Substitutions in a minibinder against a bacterial thioesterase domain-containing protein

The binder covered a surface of the target, a bacterial thioesterase domain-containing protein, made up of a helix, an exposed strand edge and neighbouring loops. Nothing was measured experimentally; all structures and binding effects were computational predictions.

Target sequence: MTFSELPLLATAAELQHLVSHEAAFTRAYGFVVVRAAPGLCELEVPHLPHFERPGGIASGQVLMNAADVAMWLAIKTVRGLDDPSVTGHMQTQFLRSVRCEAFRCEARLISLARRTAYGEARCLDLRGGLLAHHTLTFVMPAPIES

Starting binder, 75 residues: MEEIIEKAKKVAKEFASSEFFKEFRKKHIKEGFGQVRIDLNENFRLVIAVFGEDALAVYLEDLKKNESYLQVFED

In silico complex, binder last:
């Protein structure tokens, strides 16, 4: 299923502002929103010495965080900037390392239900080589009391 | 494709030099975020955004595909 017919409820610029200026938990990673569409967000992740293993190898934590943030933003493209969804589950396969360079992470929604969102993310080197593959489920908090 | 990217670069450079942009930037840098949309043709739109004190981004929106792409200009 593709989400391309849905209205885009958050612009790429608004996503960039959120990830780099409003959300404290993402600010340190220097994520750049390079592409957005309904149910899709692609980030570029800079070379980050503070988060690298010996030899300049990007840590698995950085790849997982990029996937989590990219999916978090992808959901907002179809639900709006105020979407309160949080990660419920992530599974990651680490396939190749990246050393001393930036990489890309593309998250795509696969399924959107009333309280859950399911998707996948791919971390790619700048040549298109697959570094990691992720599946993610985000969940909305229960409706607040009335 | 290549033609619209070249048009986007030209329009962005012209806009960034304009008096309108100077006023736009003053208004929105101190308020934290602002964006402006410039139609390039019926299928493509340019978005110029300012963030915080002096960060700037340019996006090209493909209105048929409903997609937005960051544009990196070397200037």
């Amino acid at each position: 299923m593709t989400f391309s017919e849905l209205p885009l409820l958050a612009t790429a610029a608004e996503l960039q502002h959120l990830v780099s200026h409003e959300a404290a938990f993402t600010r340190a990673y220097g994520f750049v929103v390079v592409r957005a569409a309904p149910g899709l967000c692609e980030l570029e992740v800079p070379h980050l010495p503070h988060f690298e293993r010996p030899g300049g190898i990007a840590s698995g934590q950085v790849l997982m965080n990029a996937a989590d943030v990219a999916m978090w933003l992808a959901i907002k493209t179809v639900r709006g900037l105020d979407d309160p969804s949080v990660t419920g589950h992530m599974q990651t396969q680490f396939l190749r390392s990246v050393r001393c360079e930036a990489f890309r992470c593309e998250a795509r929604l696969i399924s959107l239900a009333r309280r859950t969102a399911y998707g996948e993310a791919r971390c790619l080197d700048l040549r298109g080589g697959l570094l990691a593959h992720h599946t993610l489920t985000f969940v909305m908090p229960a409706p607040i009391e009335s | 494709m290549e033609e619209i990217i070249e048009k986007a670069k030209k329009v962005a450079k012209e806009f960034a030099s304009s008096e309108f942009f100077k006023e736009f930037r003053k208004k929105h840098i101190k308020e934290g975020f602002g964006q402006v949309r410039i139609d390039l043709n019926e299928n493509f739109r340019l978005v110029i955004a300012v963030f915080g004190e002096d960060a700037l981004a340019v996006y090209l929106e493909d209105l048929k595909k409903n997609e937005s792409y960051l544009q990196v200009f070397e200037d």

The target's helix presented Ala12 to His21, and its strand ran from Val32 to Ala37. Ser68 and Leu70, on the binder's fourth strand, paired with that strand through backbone hydrogen bonds, while binder residues Phe33, Phe51 and Tyr59 lay against the helix. Each mutant was built from, and compared with, the current lead, initially the starting design.

(1) With histidine in place of Glu67, the binder was predicted to bind far worse. The glutamate, on the fourth strand, had rested against target Ala37. The mutant could not be placed reliably on the target, and that modest original contact did not explain so large a loss.

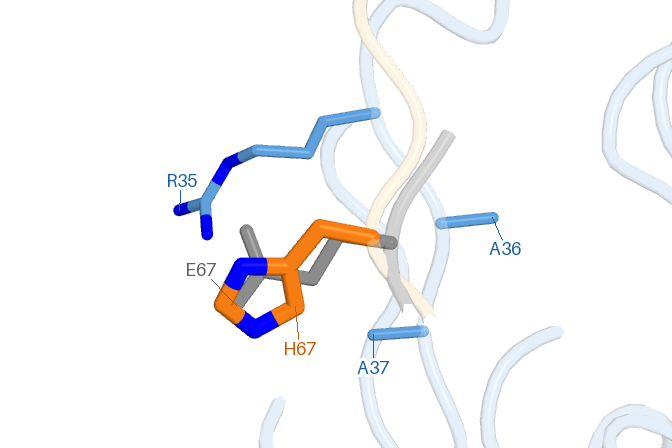
Histidine in place of Glu67, overlaid on the earlier pose near target Arg35, Ala36 and Ala37, with the old side chain gray, the new one orange and target residues blue. The close-ups each come from a single predicted structure, whose polar contacts are dashed; some don't hold up in repeat predictions, and the text doesn't count them.

(2) For glutamate in place of Tyr59, the computed verdict was a severely impaired binder. From the third strand, the tyrosine had covered target Ala12 and Ala13 and hydrogen-bonded to the backbone of target Val33. No dependable binding mode remained. A shorter, charged side chain probably could neither cover the alanines nor supply that bond.

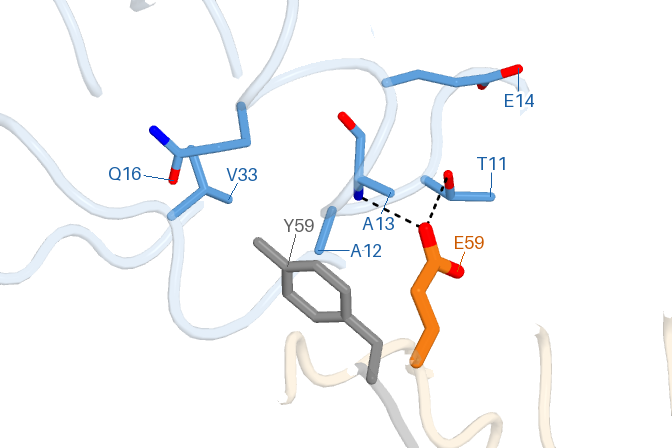
Glutamate in place of Tyr59, with target Ala12, Ala13 and Val33.

(3) Once proline was introduced in place of Glu67, the binder became much weaker in the prediction. The contact with target Ala37 gave way to an uncertain placement of the whole binder. Proline lacks an amide hydrogen and restricts the backbone, which may have distorted the strand just before the pairing at binder Ser68.

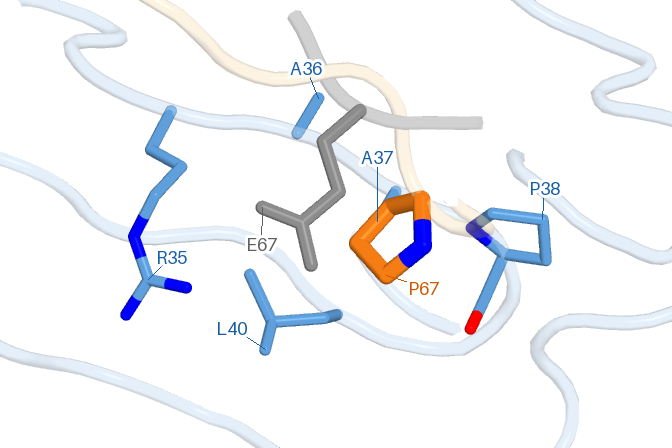
Proline in place of Glu67, overlaid on the earlier pose beside target Ala36, Ala37 and Pro38.

(4) Methionine in place of Leu70 was a setback for predicted binding. It kept leucine's backbone pairing and packing with target Val34 and also reached target Val32, but binder Gln35 lost its hydrogen bond to target Thr11. Leucine's compact, branched shape may have fitted the strand better despite touching less of it.

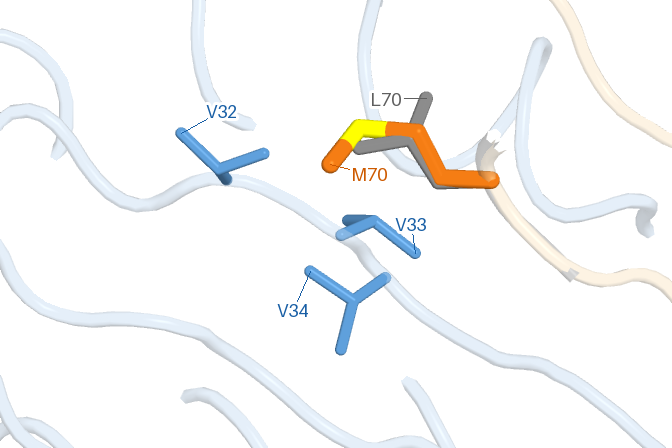
Methionine in place of Leu70, with target Val32, Val33 and Val34.

(5) With arginine in place of Phe33, the binder was expected to bind far worse. The phenyl ring, on the first strand, had lain against target Ala13, Glu14 and His17, whereas the mutant had no credible docked arrangement. A flexible, charged chain was probably a poor substitute for a flat nonpolar ring, even with an acidic target residue nearby.

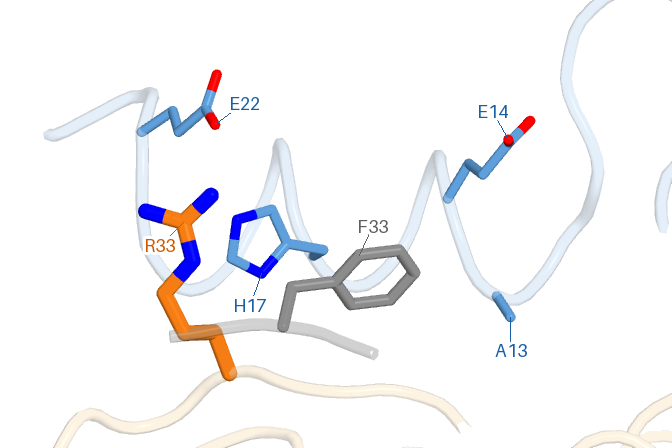
Arginine in place of Phe33, with target Ala13, Glu14, His17 and Glu22.

(6) For aspartate in place of Glu61, the modelled verdict was an impaired binder. Both acids only grazed target Thr11 from the third strand, so the differences lay elsewhere. Binder Arg37 gained a salt bridge to target Glu14, and binder Ser68 reached target Thr11 and Ala12. However, binder Phe33 left target Ala13 and Glu14, and binder Gly32 lost its backbone hydrogen bond to target His17. The gains apparently did not compensate.

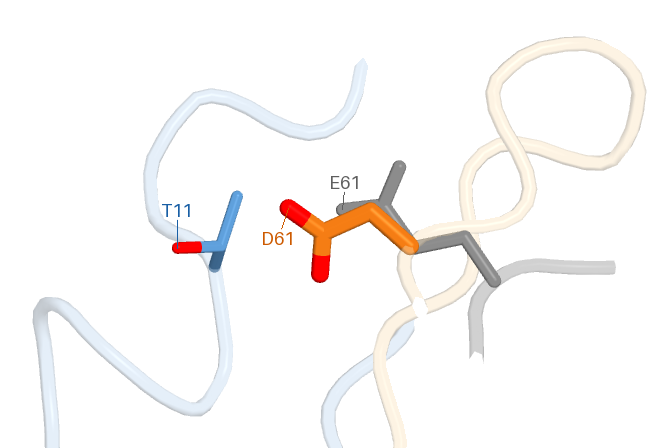
Aspartate in place of Glu61, with target Thr11.

(7) Once leucine was introduced in place of Arg37, predicted binding became neither appreciably tighter nor weaker. The arginine, on the first strand, had only brushed target Thr11, and leucine made no lasting contact. The position seemed to contribute little, and the current lead was retained.

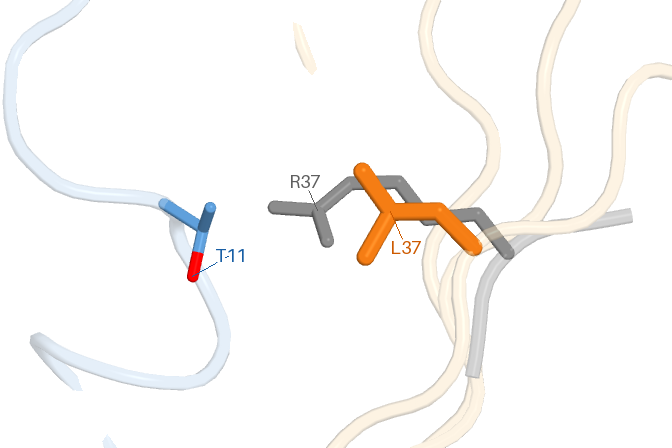
Leucine in place of Arg37, with target Thr11.

(8) Tryptophan in place of Glu67 was a setback for computed binding. The indole kept the contact with target Ala37 and extended to target Arg35 and Leu40, while binder Phe73 met target Gln16 and Val32. Hydrogen bonds were lost from binder Gln35 to target Thr11 and Glu14, and from binder Asn66 to the target's Ser4 backbone. The bulky ring may have shifted the binder off these polar anchors.

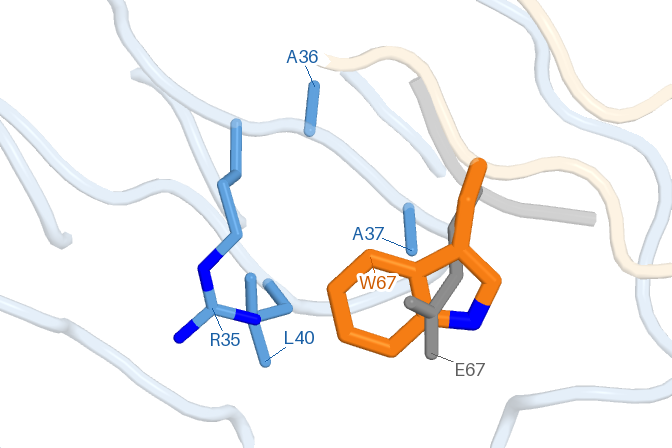
Tryptophan in place of Glu67, with target Arg35, Ala37 and Leu40.

(9) With glutamate in place of Phe33, the binder was predicted to bind worse. The carboxylate hydrogen-bonded to target His17, but the ring's packing on target Ala13 and Glu14 disappeared, as did the hydrogen bonds from binder Gly32 and Gln35. Binder Ser68 and Phe73 gained contacts, to target Ala12 and Val32 respectively. The result suggested that polar bonding could not replace nonpolar coverage of the helix.

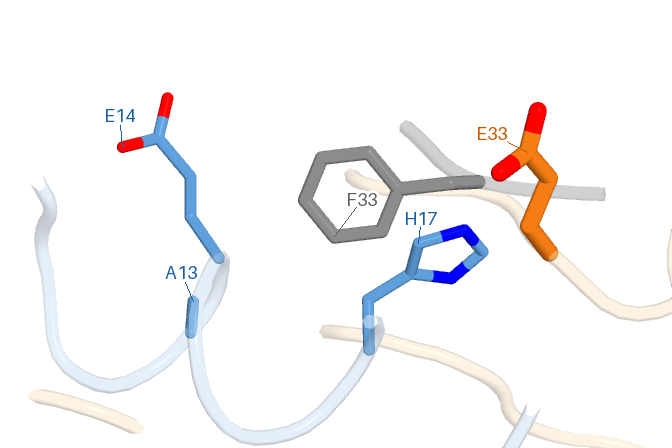
Glutamate in place of Phe33, with target Ala13, Glu14 and His17.

(10) For phenylalanine in place of Glu67, the predicted verdict was an impaired binder. Like glutamate, it touched target Ala37. As with tryptophan, binder Phe73 gained target Gln16 and Val32, while the bonds from binder Gln35 to target Thr11 and binder Asn66 to target Ser4 were lost. Rings at this position appeared to unsettle the surrounding interface.

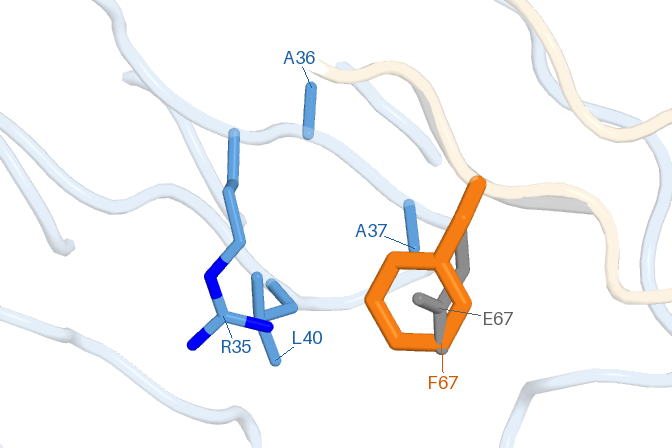
Phenylalanine in place of Glu67, with target Arg35, Ala37 and Leu40.

(11) Once tryptophan was introduced in place of Phe51, the binder became tighter in the prediction. This second-strand position kept its packing on target Gln16, His17 and His21 but gave up target Ala13. Binder Tyr59 began to pack on target Val33, and the bond from binder Gly32 to target His17 was lost. The broader indole plausibly lay better against the flat histidine and glutamine side chains. This mutant became the current lead.

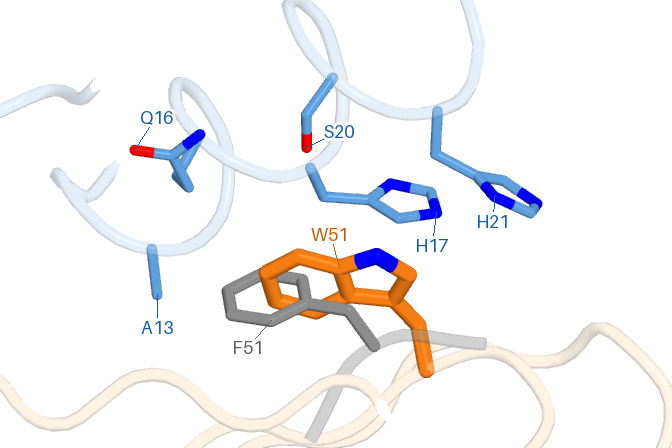
Tryptophan in place of Phe51, with target Ala13, Gln16, His17 and His21.

(12) Valine in place of Ser68 was a major setback for modelled binding. The serine had paired backbone to backbone with target Ala36, and the mutant found no reliable position on the target. Valine normally suits strands, so the likelier problem was a lack of room for its branched side chain.

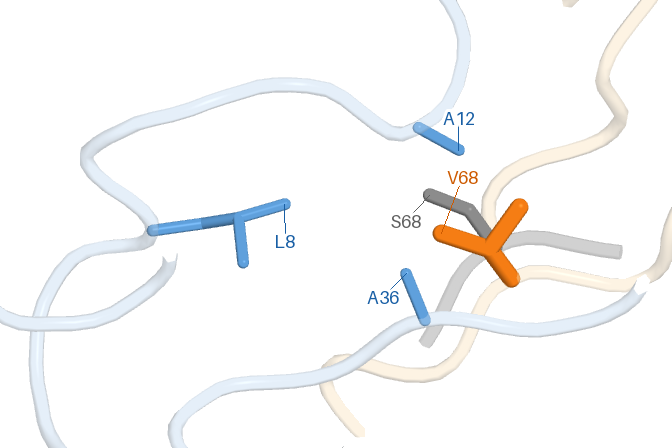
Valine in place of Ser68, overlaid on the earlier pose with target Leu8, Ala12 and Ala36.

(13) With histidine in place of Asn66, the binder was expected to bind worse. Histidine kept the packing on target Pro38 and added target Pro7, but forfeited asparagine's hydrogen bonds to the backbone of target Ser4 and Leu6. Binder Phe33 moved from target Ala13 and Glu14 toward Gln16 and His21, binder Val47 met target Ala13, and binder Gln35 released target Thr11. The small amide had probably helped hold the binder in register.

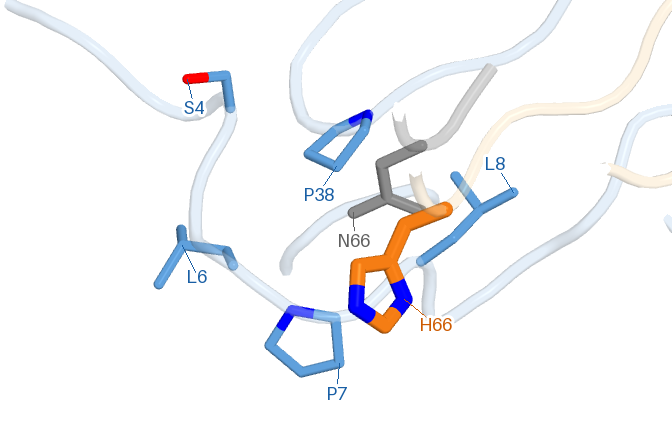
Histidine in place of Asn66, with target Ser4, Leu6, Pro7 and Pro38.

(14) For tyrosine in place of Phe33, the computed verdict was a severely impaired binder. The ring kept target His17 but left Ala13 and Glu14. Binder Gln35 lost its bonds to target Thr11 and Glu14, and binder Tyr59 its packing on target Val33. The added hydroxyl was apparently hard to accommodate, consistent with the other polar replacements here.

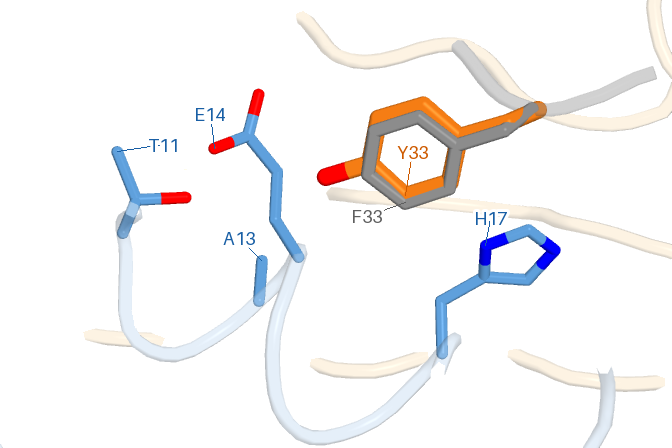
Tyrosine in place of Phe33, with target Thr11, Ala13, Glu14 and His17.

(15) Once phenylalanine was introduced in place of Leu70, predicted binding became weaker. Like methionine, it preserved the interactions with target Val34 and added target Val32, and binder Tyr59 gained a hydrogen bond to target Gln16. The contacts did not explain the decline, although both replacements pointed to a preference for leucine's shape.

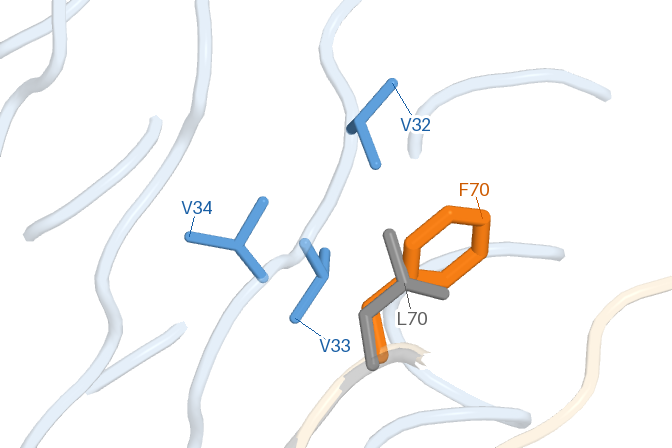
Phenylalanine in place of Leu70, with target Val32, Val33 and Val34.

(16) Asparagine in place of Tyr59 was a major setback for predicted binding. In the current lead, tyrosine packed on target Ala12, Ala13 and Val33 and bonded to the Val33 backbone. The mutant gave no trustworthy complex. Asparagine can donate a hydrogen bond but was probably too short to span this gap.

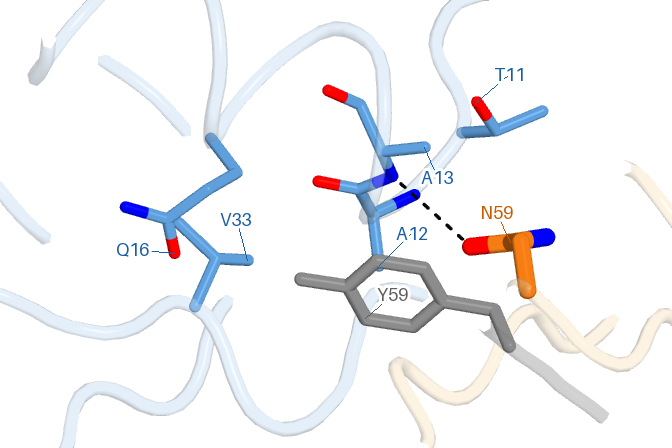
Asparagine in place of Tyr59, with target Ala12, Ala13 and Val33.

(17) With isoleucine in place of Tyr59, the binder was predicted to bind far worse. Its placement became uncertain without the ring on target Ala12, Ala13 and Val33. Isoleucine offered a nonpolar surface but lacked tyrosine's reach and hydroxyl, suggesting that hydrophobicity alone was insufficient.

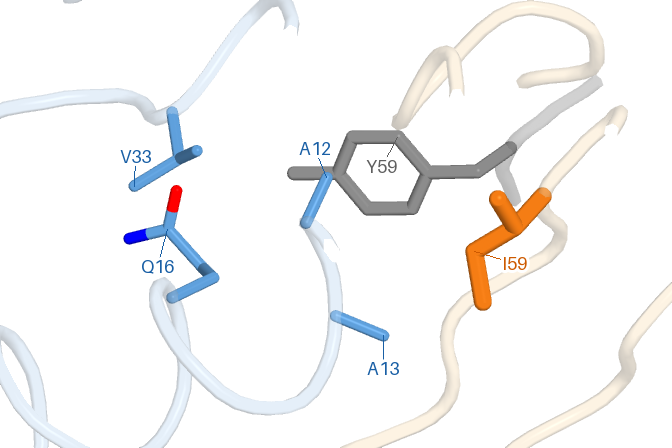
Isoleucine in place of Tyr59, with target Ala12, Ala13 and Val33.

(18) For tyrosine in place of Phe73, the modelled verdict was an improved binder. The phenylalanine, on the fourth strand, had made no consistent contact in the current lead. Tyrosine packed on target Gln16 and Val32 and hydrogen-bonded to target Ser20, with no losses elsewhere. Its hydroxyl probably tethered the ring between the target's helix and strand. This mutant, which retained Trp51, became the current lead.

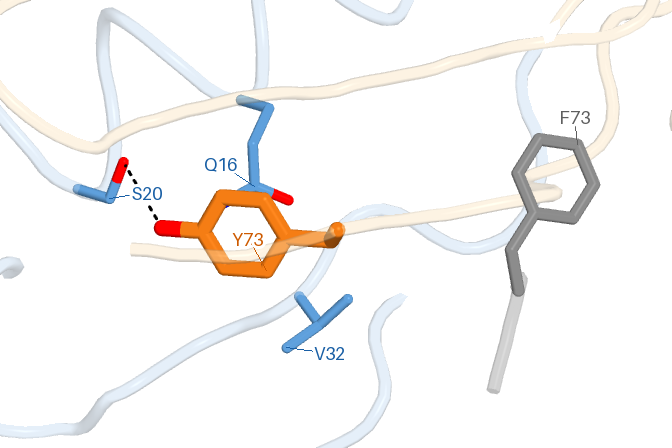
Tyrosine in place of Phe73, with the old binder overlaid on the new pose beside target Gln16, Ser20 and Val32.

(19) Once leucine was introduced in place of Tyr59, the binder became much weaker in the prediction. Leucine could not form tyrosine's bond to the target's Val33 backbone, and no convincing complex emerged. Every replacement here had removed both ring and hydroxyl, so their separate contributions remained unresolved.

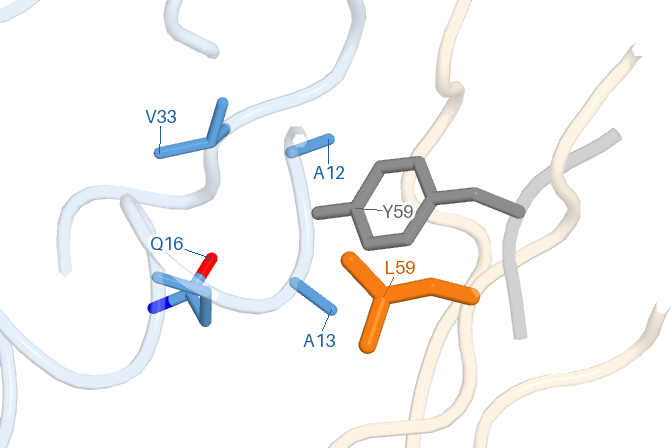
Leucine in place of Tyr59, with target Ala12, Ala13, Gln16 and Val33.

The best design overall was mutant 18, carrying tryptophan in place of Phe51 and tyrosine in place of Phe73. It was predicted to bind far better than the starting design, and its interface was modelled with confidence.

Final binder: MEEIIEKAKKVAKEFASSEFFKEFRKKHIKEGFGQVRIDLNENFRLVIAVWGEDALAVYLEDLKKNESYLQVYED

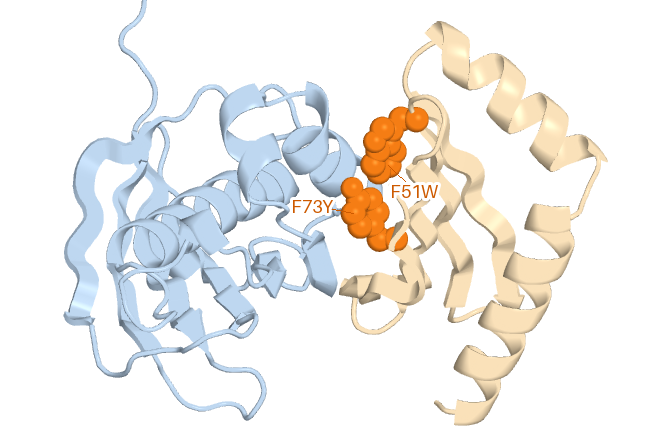
The whole final complex, with the target pale blue, the binder pale orange and the side chains that differ from the start as orange spheres.

The predictions favored a binder that paired with the target's strand and laid aromatic rings along its helix. The preferred rings were phenylalanine at binder position 33, over target Ala13, Glu14 and His17; tryptophan at 51, against target Gln16, His17 and His21; tyrosine at 59, bridging target Ala12 and Ala13 to the Val33 backbone; and tyrosine at 73, reaching target Ser20. Along the strand, they favored a small serine at 68 opposite target Ala36, leucine at 70 on target Val34, and glutamate at 67 beside target Ala37, with binder Tyr69 resting untested on target Arg35. Binder amides supplied polar anchors, Asn66 to the backbone of target Ser4 and Leu6, and Gln35 to target Thr11 and Glu14.

The predictions disfavored polar groups at binder position 33, non-aromatic residues at 59, a shortened acid at 61, histidine at 66, rings or proline at 67, branching at 68, and longer or bulkier side chains at 70. Added contacts were generally not favored when they came at the cost of the polar anchors or of binder Phe33's seat on the helix.